# Reading a nanobody interface with ribosomal protein bS20

The target is bS20, a protein of the small subunit of the bacterial ribosome: MAHHKSAIKRIRTEQKARSRNRYYKRRVKEAIKSVLSSQNKEEALENFKRTVSLLDKLVNKRIFHRNKAANRKAKLARYINSLEQ

The starting binder is a nanobody (VHH): QLQLVESGGGLVQAGGSLRLSCTASGRYYAIGWFRQGPGKEREFVASINSLFGFTYYADSVKGRFTISRDNAKNTLYLQMNSLKSEDTAVYYCAKATEMRYIIRFPGGEGIDVWGKGTRVTVSS

The two are predicted to dock like this:
């Protein structure tokens, strides 16, 4: 009775967390793609700033691993530095 | 610079499957497959960027073709399932060695190495 309802609540909580994590992981992928799809270096830098802000927010929330975020930032910075204008 | 060497082409019946291989040495930031059918222009099929591992597919092959890579063997693969007669073409492996061309690779920009091609014929 009480244990049955507690198990159902736990399942629902886990499903909410899974959905939230998928949403934020999708947002990170889209943010990275926005940097890569920029027409020029100025636009790429603007999109990079927003991507860094998102990654930092998600690391602070423990949704995204710090080492993963650092790796993605480094790769994006190398990409931006490869752009001529 | 070293060449890209394709293999795995051949004759296959419609609905069948075939796996193409491309041995690629050296550094690159984008690598993928293009194809040229009889009397047609070369068109993009699929690619991988090496920086983030994102894969890209032409709409005509989505859900049927899968691109993958074995880094230990320096080999790019194209698994082609549910083949159709319109997939008949010479398939070319191609790579871009400059990072700035990663996103523009499907459009054919920044490609600095092409393979010799491998022929795929899909019979009805």
């Amino acid at each position: 009775m009480a244990h049955h309802k507690s198990a159902i609540k736990r399942i629902r909580t886990e499903q909410k967390a899974r959905s939230r994590n998928r949403y934020y992981k999708r947002r990170v992928k889209e943010a990275i793609k926005s940097v890569l799809s920029s027409q020029n270096k100025e636009e790429a830098l603007e999109n990079f700033k927003r991507t860094v802000s998102l990654l930092d927010k998600l690391v602070n929330k423990r949704i995204f691993h710090r080492n993963k975020a650092a790796n993605r930032k480094a790769k994006l910075a190398r990409y931006i530095n490869s752009l001529e204008q | 610079q070293l060449q890209l060497v394709e293999s795995g082409g051949g004759l296959v019946q419609a609905g069948g499957s075939l796996r193409l291989s491309c041995t690629a040495s050296g550094r690159y930031y984008a690598i993928g497959w293009f194809r040229q059918g009889p009397g047609k222009e070369r068109e993009f099929v699929a690619s991988i960027n090496s920086l983030f591992g994102f894969t890209y597919y032409a709409d005509s092959v989505k859900g049927r073709f899968t691109i993958s890579r074995d880094n230990a063997k320096n080999t790019l693969y194209l698994q082609m399932n549910s083949l159709k007669s319109e997939d008949t073409a010479v398939y070319y492996c191609a790579k871009a060695t400059e990072m700035r061309y990663i996103i523009r690779f499907p459009g054919g920009e920044g490609i600095d190495v092409w393979g010799k091609g491998t022929r795929v014929t899909v019979s009805s």

Residues are numbered sequentially along each chain, without an antibody numbering scheme. Nothing here is measured: every structure and every outcome is a computed prediction.

The site is mostly helical and draws on two stretches of the target, Lys29 to Ser38 and Arg72 to Glu84. Binder Phe52 spans both, touching Ile32, Leu36, Arg72, Lys75 and Leu76. On the first stretch, binder Phe54 lies against Lys29, Ile32, Lys33 and Leu36, and binder Ile103 also meets Leu36. On the second, binder Leu51 contacts Lys75, binder Met99 rests on Arg78, Tyr79 and Ser82, and binder Arg100 forms a salt bridge with Glu84.

Each design is made from the baseline, the best sequence so far, and compared with it.

## Around target Leu36

What does a larger aromatic ring do in the binder, as in p.Phe52Trp?

Result: The design scores below the baseline. Phe52 sits among target Ile32, Leu36 and Leu76 and the long side chains of Arg72 and Lys75. With tryptophan, the model cannot place the binder reliably. The double ring may fit this space poorly, but there are no dependable new contacts to confirm that.

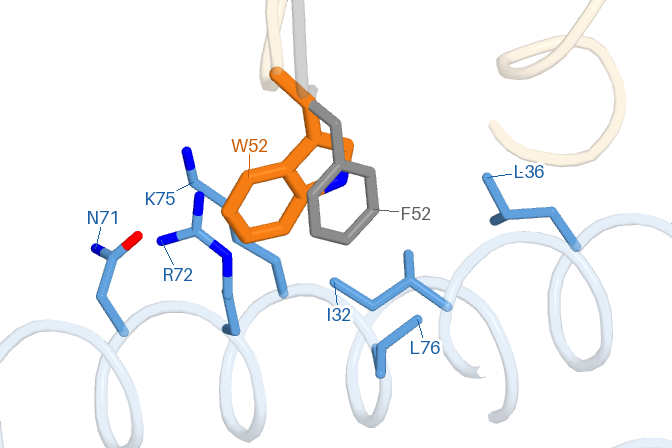
Binder p.Phe52Trp is overlaid on the baseline pose, with the old side chain gray, the new one orange, and target residues including Ile32, Leu36 and Leu76 blue. In every panel, a dashed line is a polar contact in that particular model; the text counts only contacts that most of the models share.

What about trimming one carbon from the binder with p.Ile103Val?

Result: The substitution is predicted to be beneficial, and Val103 enters the baseline. Valine meets target Leu36 just as isoleucine does, so the extra carbon appears unnecessary for this hydrophobic contact. The contacts do not explain the gain itself.

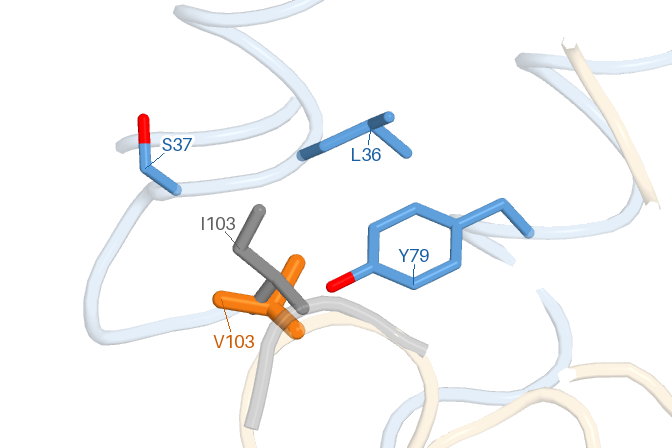
Binder p.Ile103Val is shown beside target Leu36, Ser37 and Tyr79.

How does the binder respond to an added hydroxyl, p.Phe54Tyr?

Result: This design is less likely to bind, by the model. Tyrosine keeps the contacts with target Lys29, Ile32 and Lys33 but loses Leu36, and binder Arg100 comes away from target Ser82. A polar tip may be unwelcome on a ring that lies along a partly nonpolar surface.

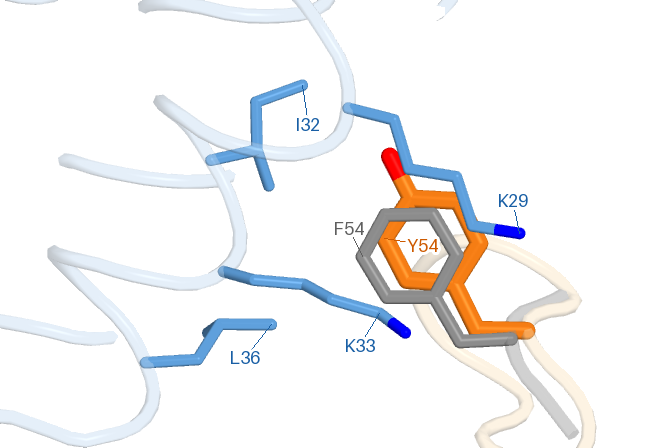
Binder p.Phe54Tyr is shown with target Lys29, Ile32, Lys33 and Leu36.

## The rim and the two helical stretches

What happens when two peripheral binder residues change, through p.Tyr29Leu and p.Arg104Trp?

Result: The pair is predicted to be deleterious. Binder Tyr29 only grazes target Arg78, and Arg104 has no consistent partner, yet the variant has no dependable position on the target. These residues might support the shape of the binding loops, although the contacts neither explain the loss nor assign it to one substitution.

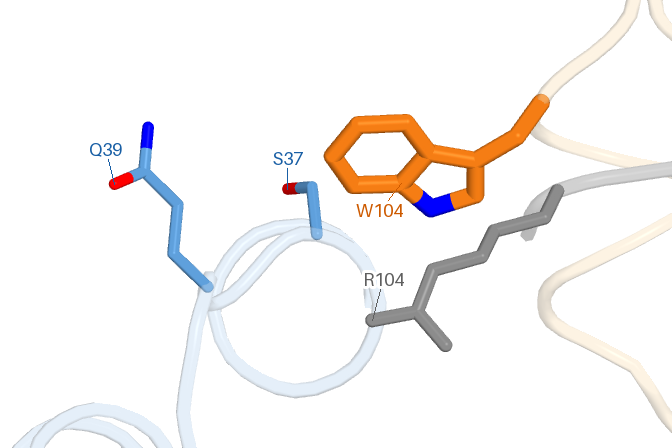
Binder p.Arg104Trp is overlaid on the baseline pose near target Ser37 and Gln39.

Suppose the binder takes an acid and a glycine, p.Phe54Asp and p.Met99Gly: what follows?

Result: The design scores far below the baseline. It gives up both the ring that covers target Ile32 and Leu36 and the side chain that lies on Arg78, Tyr79 and Ser82, and its placement becomes uncertain. Lost packing on both helices is a plausible cause, though this design cannot separate the two effects.

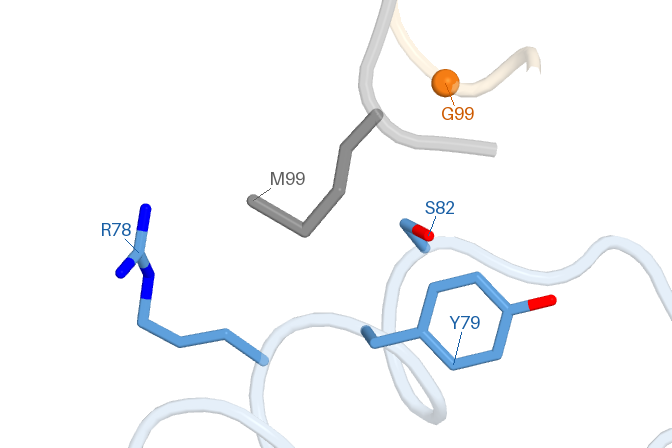
Binder p.Met99Gly is superimposed on the baseline pose with target Arg78, Tyr79 and Ser82.

What if both interface phenylalanines change together, with p.Phe52Trp and p.Phe54Lys?

Result: By the model, this binder is far less likely to bind. The original rings share target Ile32 and Leu36, and no trustworthy arrangement emerges without them. Tryptophan alone is already unfavorable, and lysine may add repulsion by bringing positive charge near target Lys29 and Lys33.

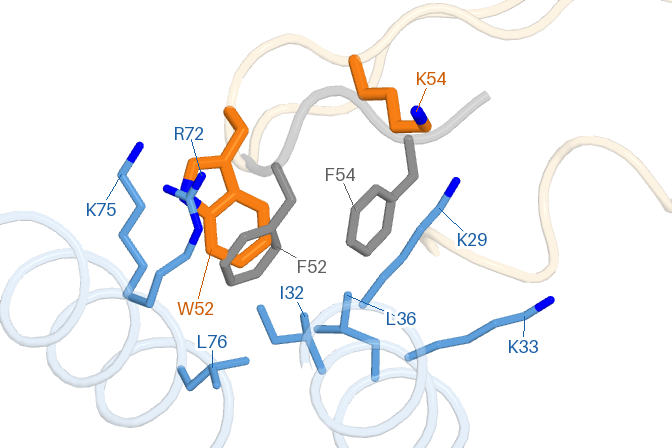
Binder p.Phe52Trp and p.Phe54Lys appear with target residues including Lys29, Ile32, Lys33, Leu36 and Leu76.

How does the binder fare when p.Phe54Asp is paired with p.Met99Tyr?

Result: The combination is predicted to be strongly deleterious. Tyrosine could in principle cover the target Arg78 and Tyr79 surface that methionine occupies, but the model settles on no reliable complex. Both designs carrying Asp54 fall a long way, which casts suspicion on it without isolating it.

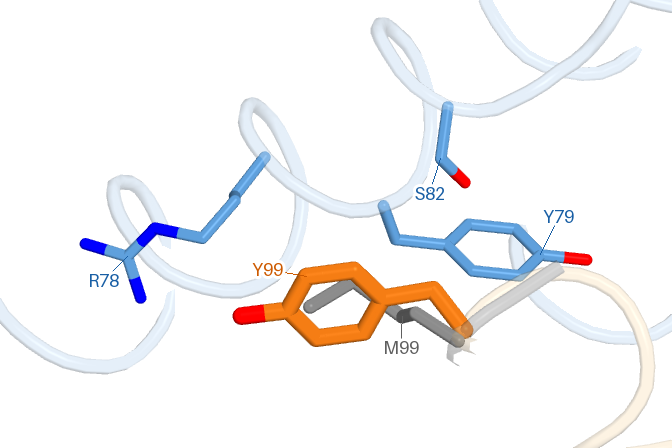
Binder p.Met99Tyr is drawn with target Arg78, Tyr79 and Ser82.

And what of aspartates at nearby binder positions, p.Asn49Asp and p.Gly53Asp?

Result: The design scores above the baseline, and both substitutions are carried forward. Asn49 only brushes target Leu36, while Gly53 and both new aspartates lack a lasting partner. Binder Arg100 even loses its packing against target Ser82, so direct contacts do not account for the gain. One possibility is longer-range attraction to a target rich in lysine and arginine, with either aspartate or both contributing.

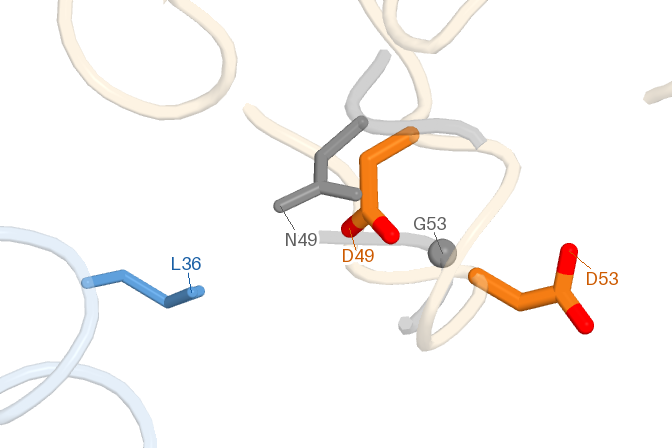
Binder p.Asn49Asp and p.Gly53Asp are shown with target Leu36.

## Along target Arg72 and Lys75

What comes of p.Phe52Ile with p.Arg100Tyr, which removes one binder ring and adds another?

Result: This design scores far below the baseline. Phe52 reaches both target helices, whereas Arg100 in this baseline only skims target Tyr79, Ser82 and Leu83. The variant cannot be positioned with confidence. A shorter, branched isoleucine may fail to fill the space of the ring, but a cost from Tyr100 cannot be excluded.

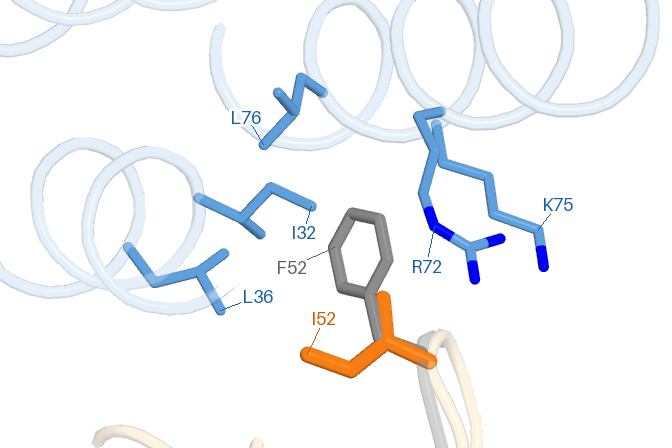
Binder p.Phe52Ile is laid over the baseline pose among target Ile32, Leu36, Arg72, Lys75 and Leu76.

What does a polar side chain of similar size do in the binder, p.Leu51Gln?

Result: The substitution is predicted to be strongly deleterious. Leu51 leans on target Lys75 and also makes a backbone hydrogen bond to it, while the glutamine variant has no well-defined placement. Glutamine has the same backbone groups, so the loss probably traces to the shape or nonpolar character of the leucine side chain.

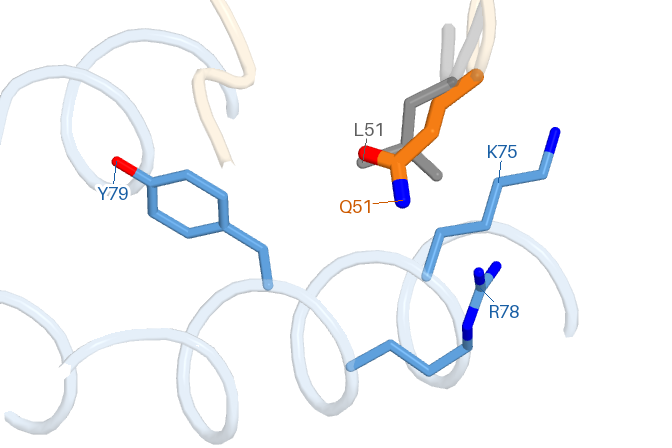
Binder p.Leu51Gln is overlaid on the baseline pose beside target Lys75, Arg78 and Tyr79.

## The helix face from target Lys29 to Ser37

How does an aliphatic side chain compare with a binder ring, in p.Phe54Leu?

Result: The model makes this design far less likely to bind. In this baseline Phe54 contacts target Lys29, Ile32 and Lys33. Leucine keeps the lysines but misses Ile32, and binder Leu51 stops packing against target Lys75. Hydrophobicity alone seems insufficient, and the reach and flat face of the ring probably matter.

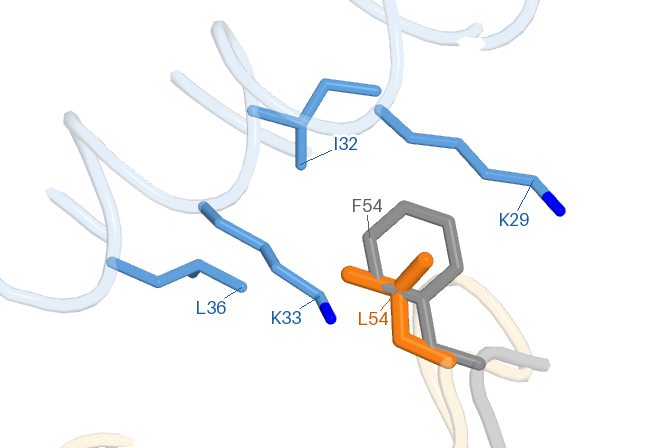
Binder p.Phe54Leu appears with target Lys29, Ile32, Lys33 and Leu36.

What is the effect of shortening two binder side chains, with p.Phe54Ala and p.Glu98Asp?

Result: The pair scores far below the baseline. The modelled complex is too uncertain to read new contacts from. A methyl group can hardly cover target Lys29, Ile32 and Lys33 as Phe54 does, and Glu98 has no regular target partner, so alanine is the likelier cause, although it is not tested alone.

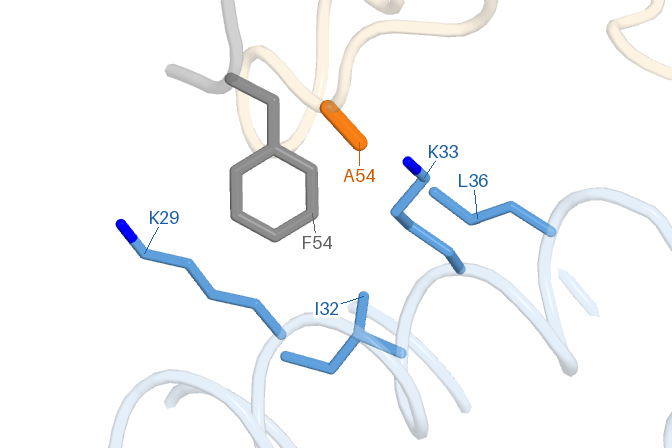
Binder p.Phe54Ala is drawn beside target Lys29, Ile32, Lys33 and Leu36.

What does alanine do elsewhere in the binder, as p.Val103Ala?

Result: The design is more likely to bind, by the model, and becomes the baseline. Alanine touches target Leu36 and Ser37, as valine does just before the change. Since both steps down in size help, a small side chain may let this loop sit more comfortably against the helix, but the unchanged partners leave the reason open.

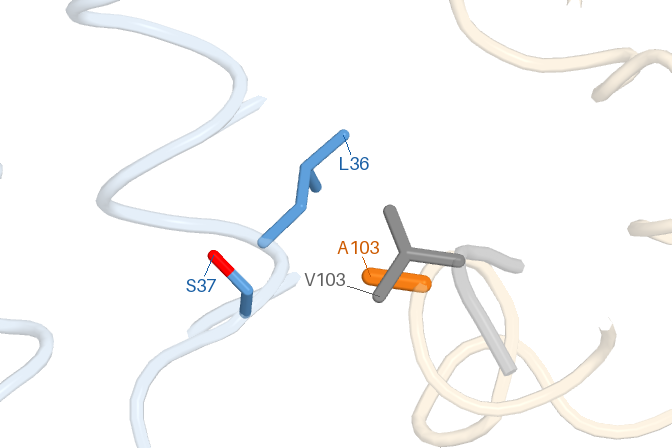
Binder p.Val103Ala is shown with target Leu36 and Ser37.

What if the binder trades a ring for an amide, p.Phe54Gln?

Result: This substitution is predicted to be deleterious. Glutamine stays against target Ile32 and Lys33, loses Leu36, and replaces packing on Lys29 with a hydrogen bond to its backbone. Binder Thr55 also gains a backbone hydrogen bond to target Lys33. The new bonds apparently do not repay the lost ring, perhaps because polar groups must give up water to form them.

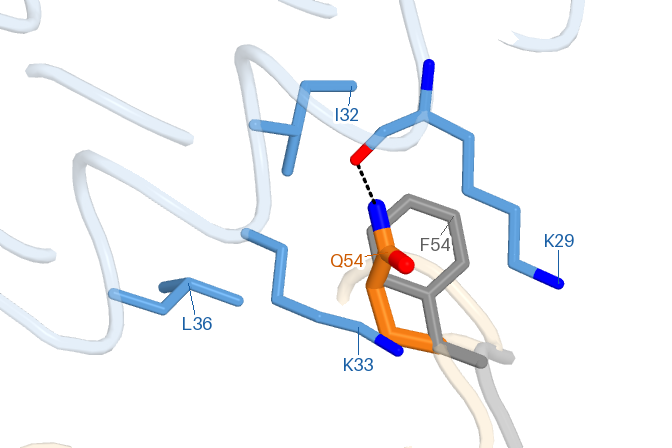
Binder p.Phe54Gln is shown alongside target Lys29, Ile32, Lys33 and Leu36.

## Where charged and nonpolar surfaces meet

What happens when the binder places an acid near the target's basic residues, with p.Phe52Asp?

Result: The design scores far below the baseline. Aspartate forms a salt bridge with target Arg72 and still touches Ile32, but the contacts with Leu36, Lys75 and Leu76 disappear. Binder Ala103 also parts from target Leu36 and Ser37. A charge pair seems a poor exchange for a ring that packs across both helices.

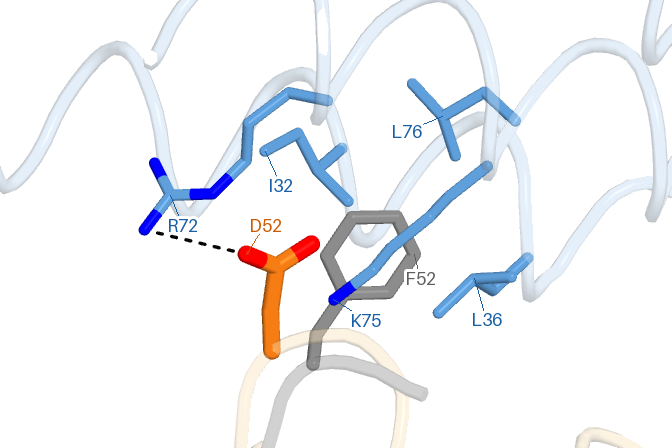
Binder p.Phe52Asp appears among target Ile32, Leu36, Arg72, Lys75 and Leu76.

How does the binder's long third loop respond to p.Met99Pro?

Result: Binding is less likely, by the model. Methionine extends along target Arg78, Tyr79 and Ser82, whereas proline reaches only Ser82. The shorter reach is a likely cause, and proline may also constrain the backbone of the loop.

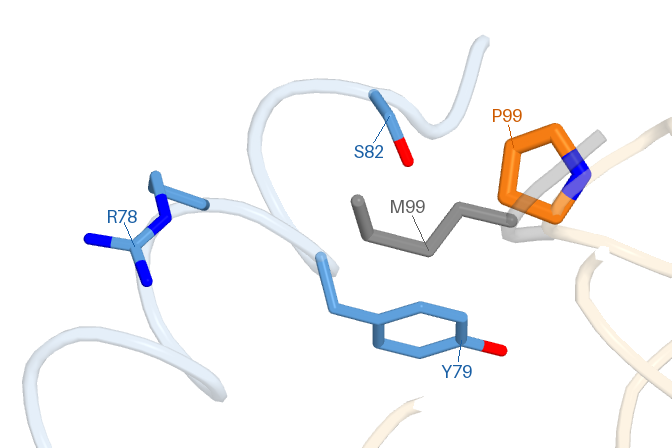
Binder p.Met99Pro is shown with target Arg78, Tyr79 and Ser82.

What follows from p.Arg100Phe and p.Ala103Asp, which together make the binder more negative?

Result: The pair is predicted to be strongly deleterious. The salt bridge from Arg100 to target Glu84 is gone, and phenylalanine makes only glancing contact with Tyr79 and Leu83. Asp103 keeps target Ser37 but loses the nonpolar Leu36. Either loss could matter, and a more negative net charge is evidently no guarantee of improvement.

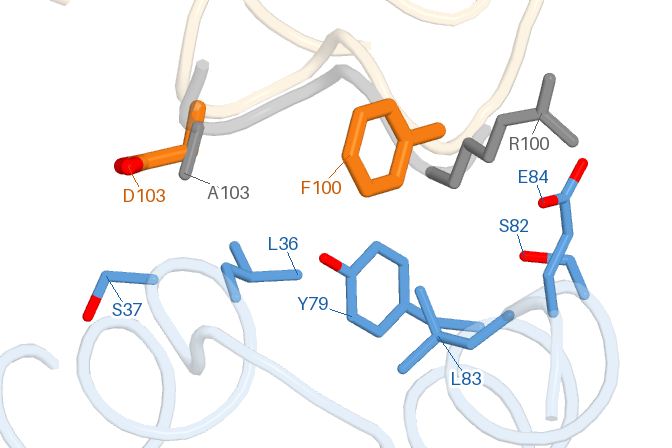
Binder p.Arg100Phe and p.Ala103Asp are drawn with target Leu36, Ser37, Tyr79, Ser82, Leu83 and Glu84.

What does p.Phe54Asp do to the binder on its own?

Result: It scores far below the baseline. Where the ring covers target Lys29, Ile32, Lys33 and Leu36, aspartate merely grazes Lys29, and binder Met99 loses target Arg78. Despite its lysines, this patch appears to need nonpolar packing. Asp54 could therefore be enough to explain the earlier pairs that contain it, leaving the separate effects of Gly99 and Tyr99 unknown.

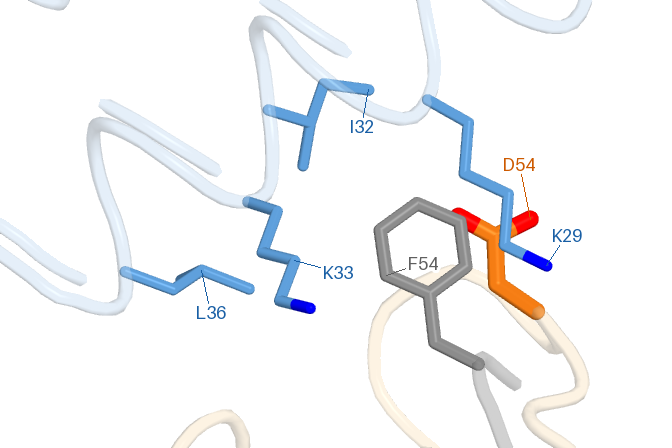
Binder p.Phe54Asp is shown with target Lys29, Ile32, Lys33 and Leu36.

## The whole interface

The best design carries p.Asn49Asp, p.Gly53Asp and p.Ile103Ala, the last reached by way of valine: QLQLVESGGGLVQAGGSLRLSCTASGRYYAIGWFRQGPGKEREFVASIDSLFDFTYYADSVKGRFTISRDNAKNTLYLQMNSLKSEDTAVYYCAKATEMRYIARFPGGEGIDVWGKGTRVTVSS

It scores far above the starting binder, and its interface is predicted with moderate confidence.

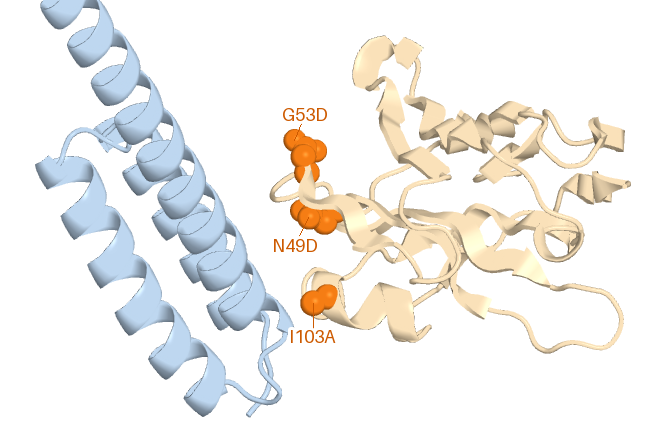
The final complex has the target in pale blue and the binder in pale orange, with side chains that differ from the start as orange spheres.

What, then, does bS20 want from a binder? The predictions favor a nonpolar core built on binder Leu51, Phe52 and Phe54. Leucine lies against target Lys75, Phe52 bridges the helices around Ile32, Leu36 and Leu76, and Phe54 covers the face from Lys29 to Leu36. Binder Tyr56, which is never varied, also touches target Lys33.

In the binder's third loop, the predictions favor a long, flexible methionine at 99, reaching target Arg78 and Tyr79, and a small nonpolar residue at 103, beside target Leu36 and Ser37. Keeping Arg100 for its salt bridge to target Glu84 is reasonable, though it is never changed alone.

Aspartates are favored as a pair at binder positions 49 and 53, outside the packed surface. The changes to avoid, by the model, are an acid at 52 or 54, glutamine at 51, proline at 99, and any of the tested replacements for either phenylalanine, even one that brings a new hydrogen bond or salt bridge.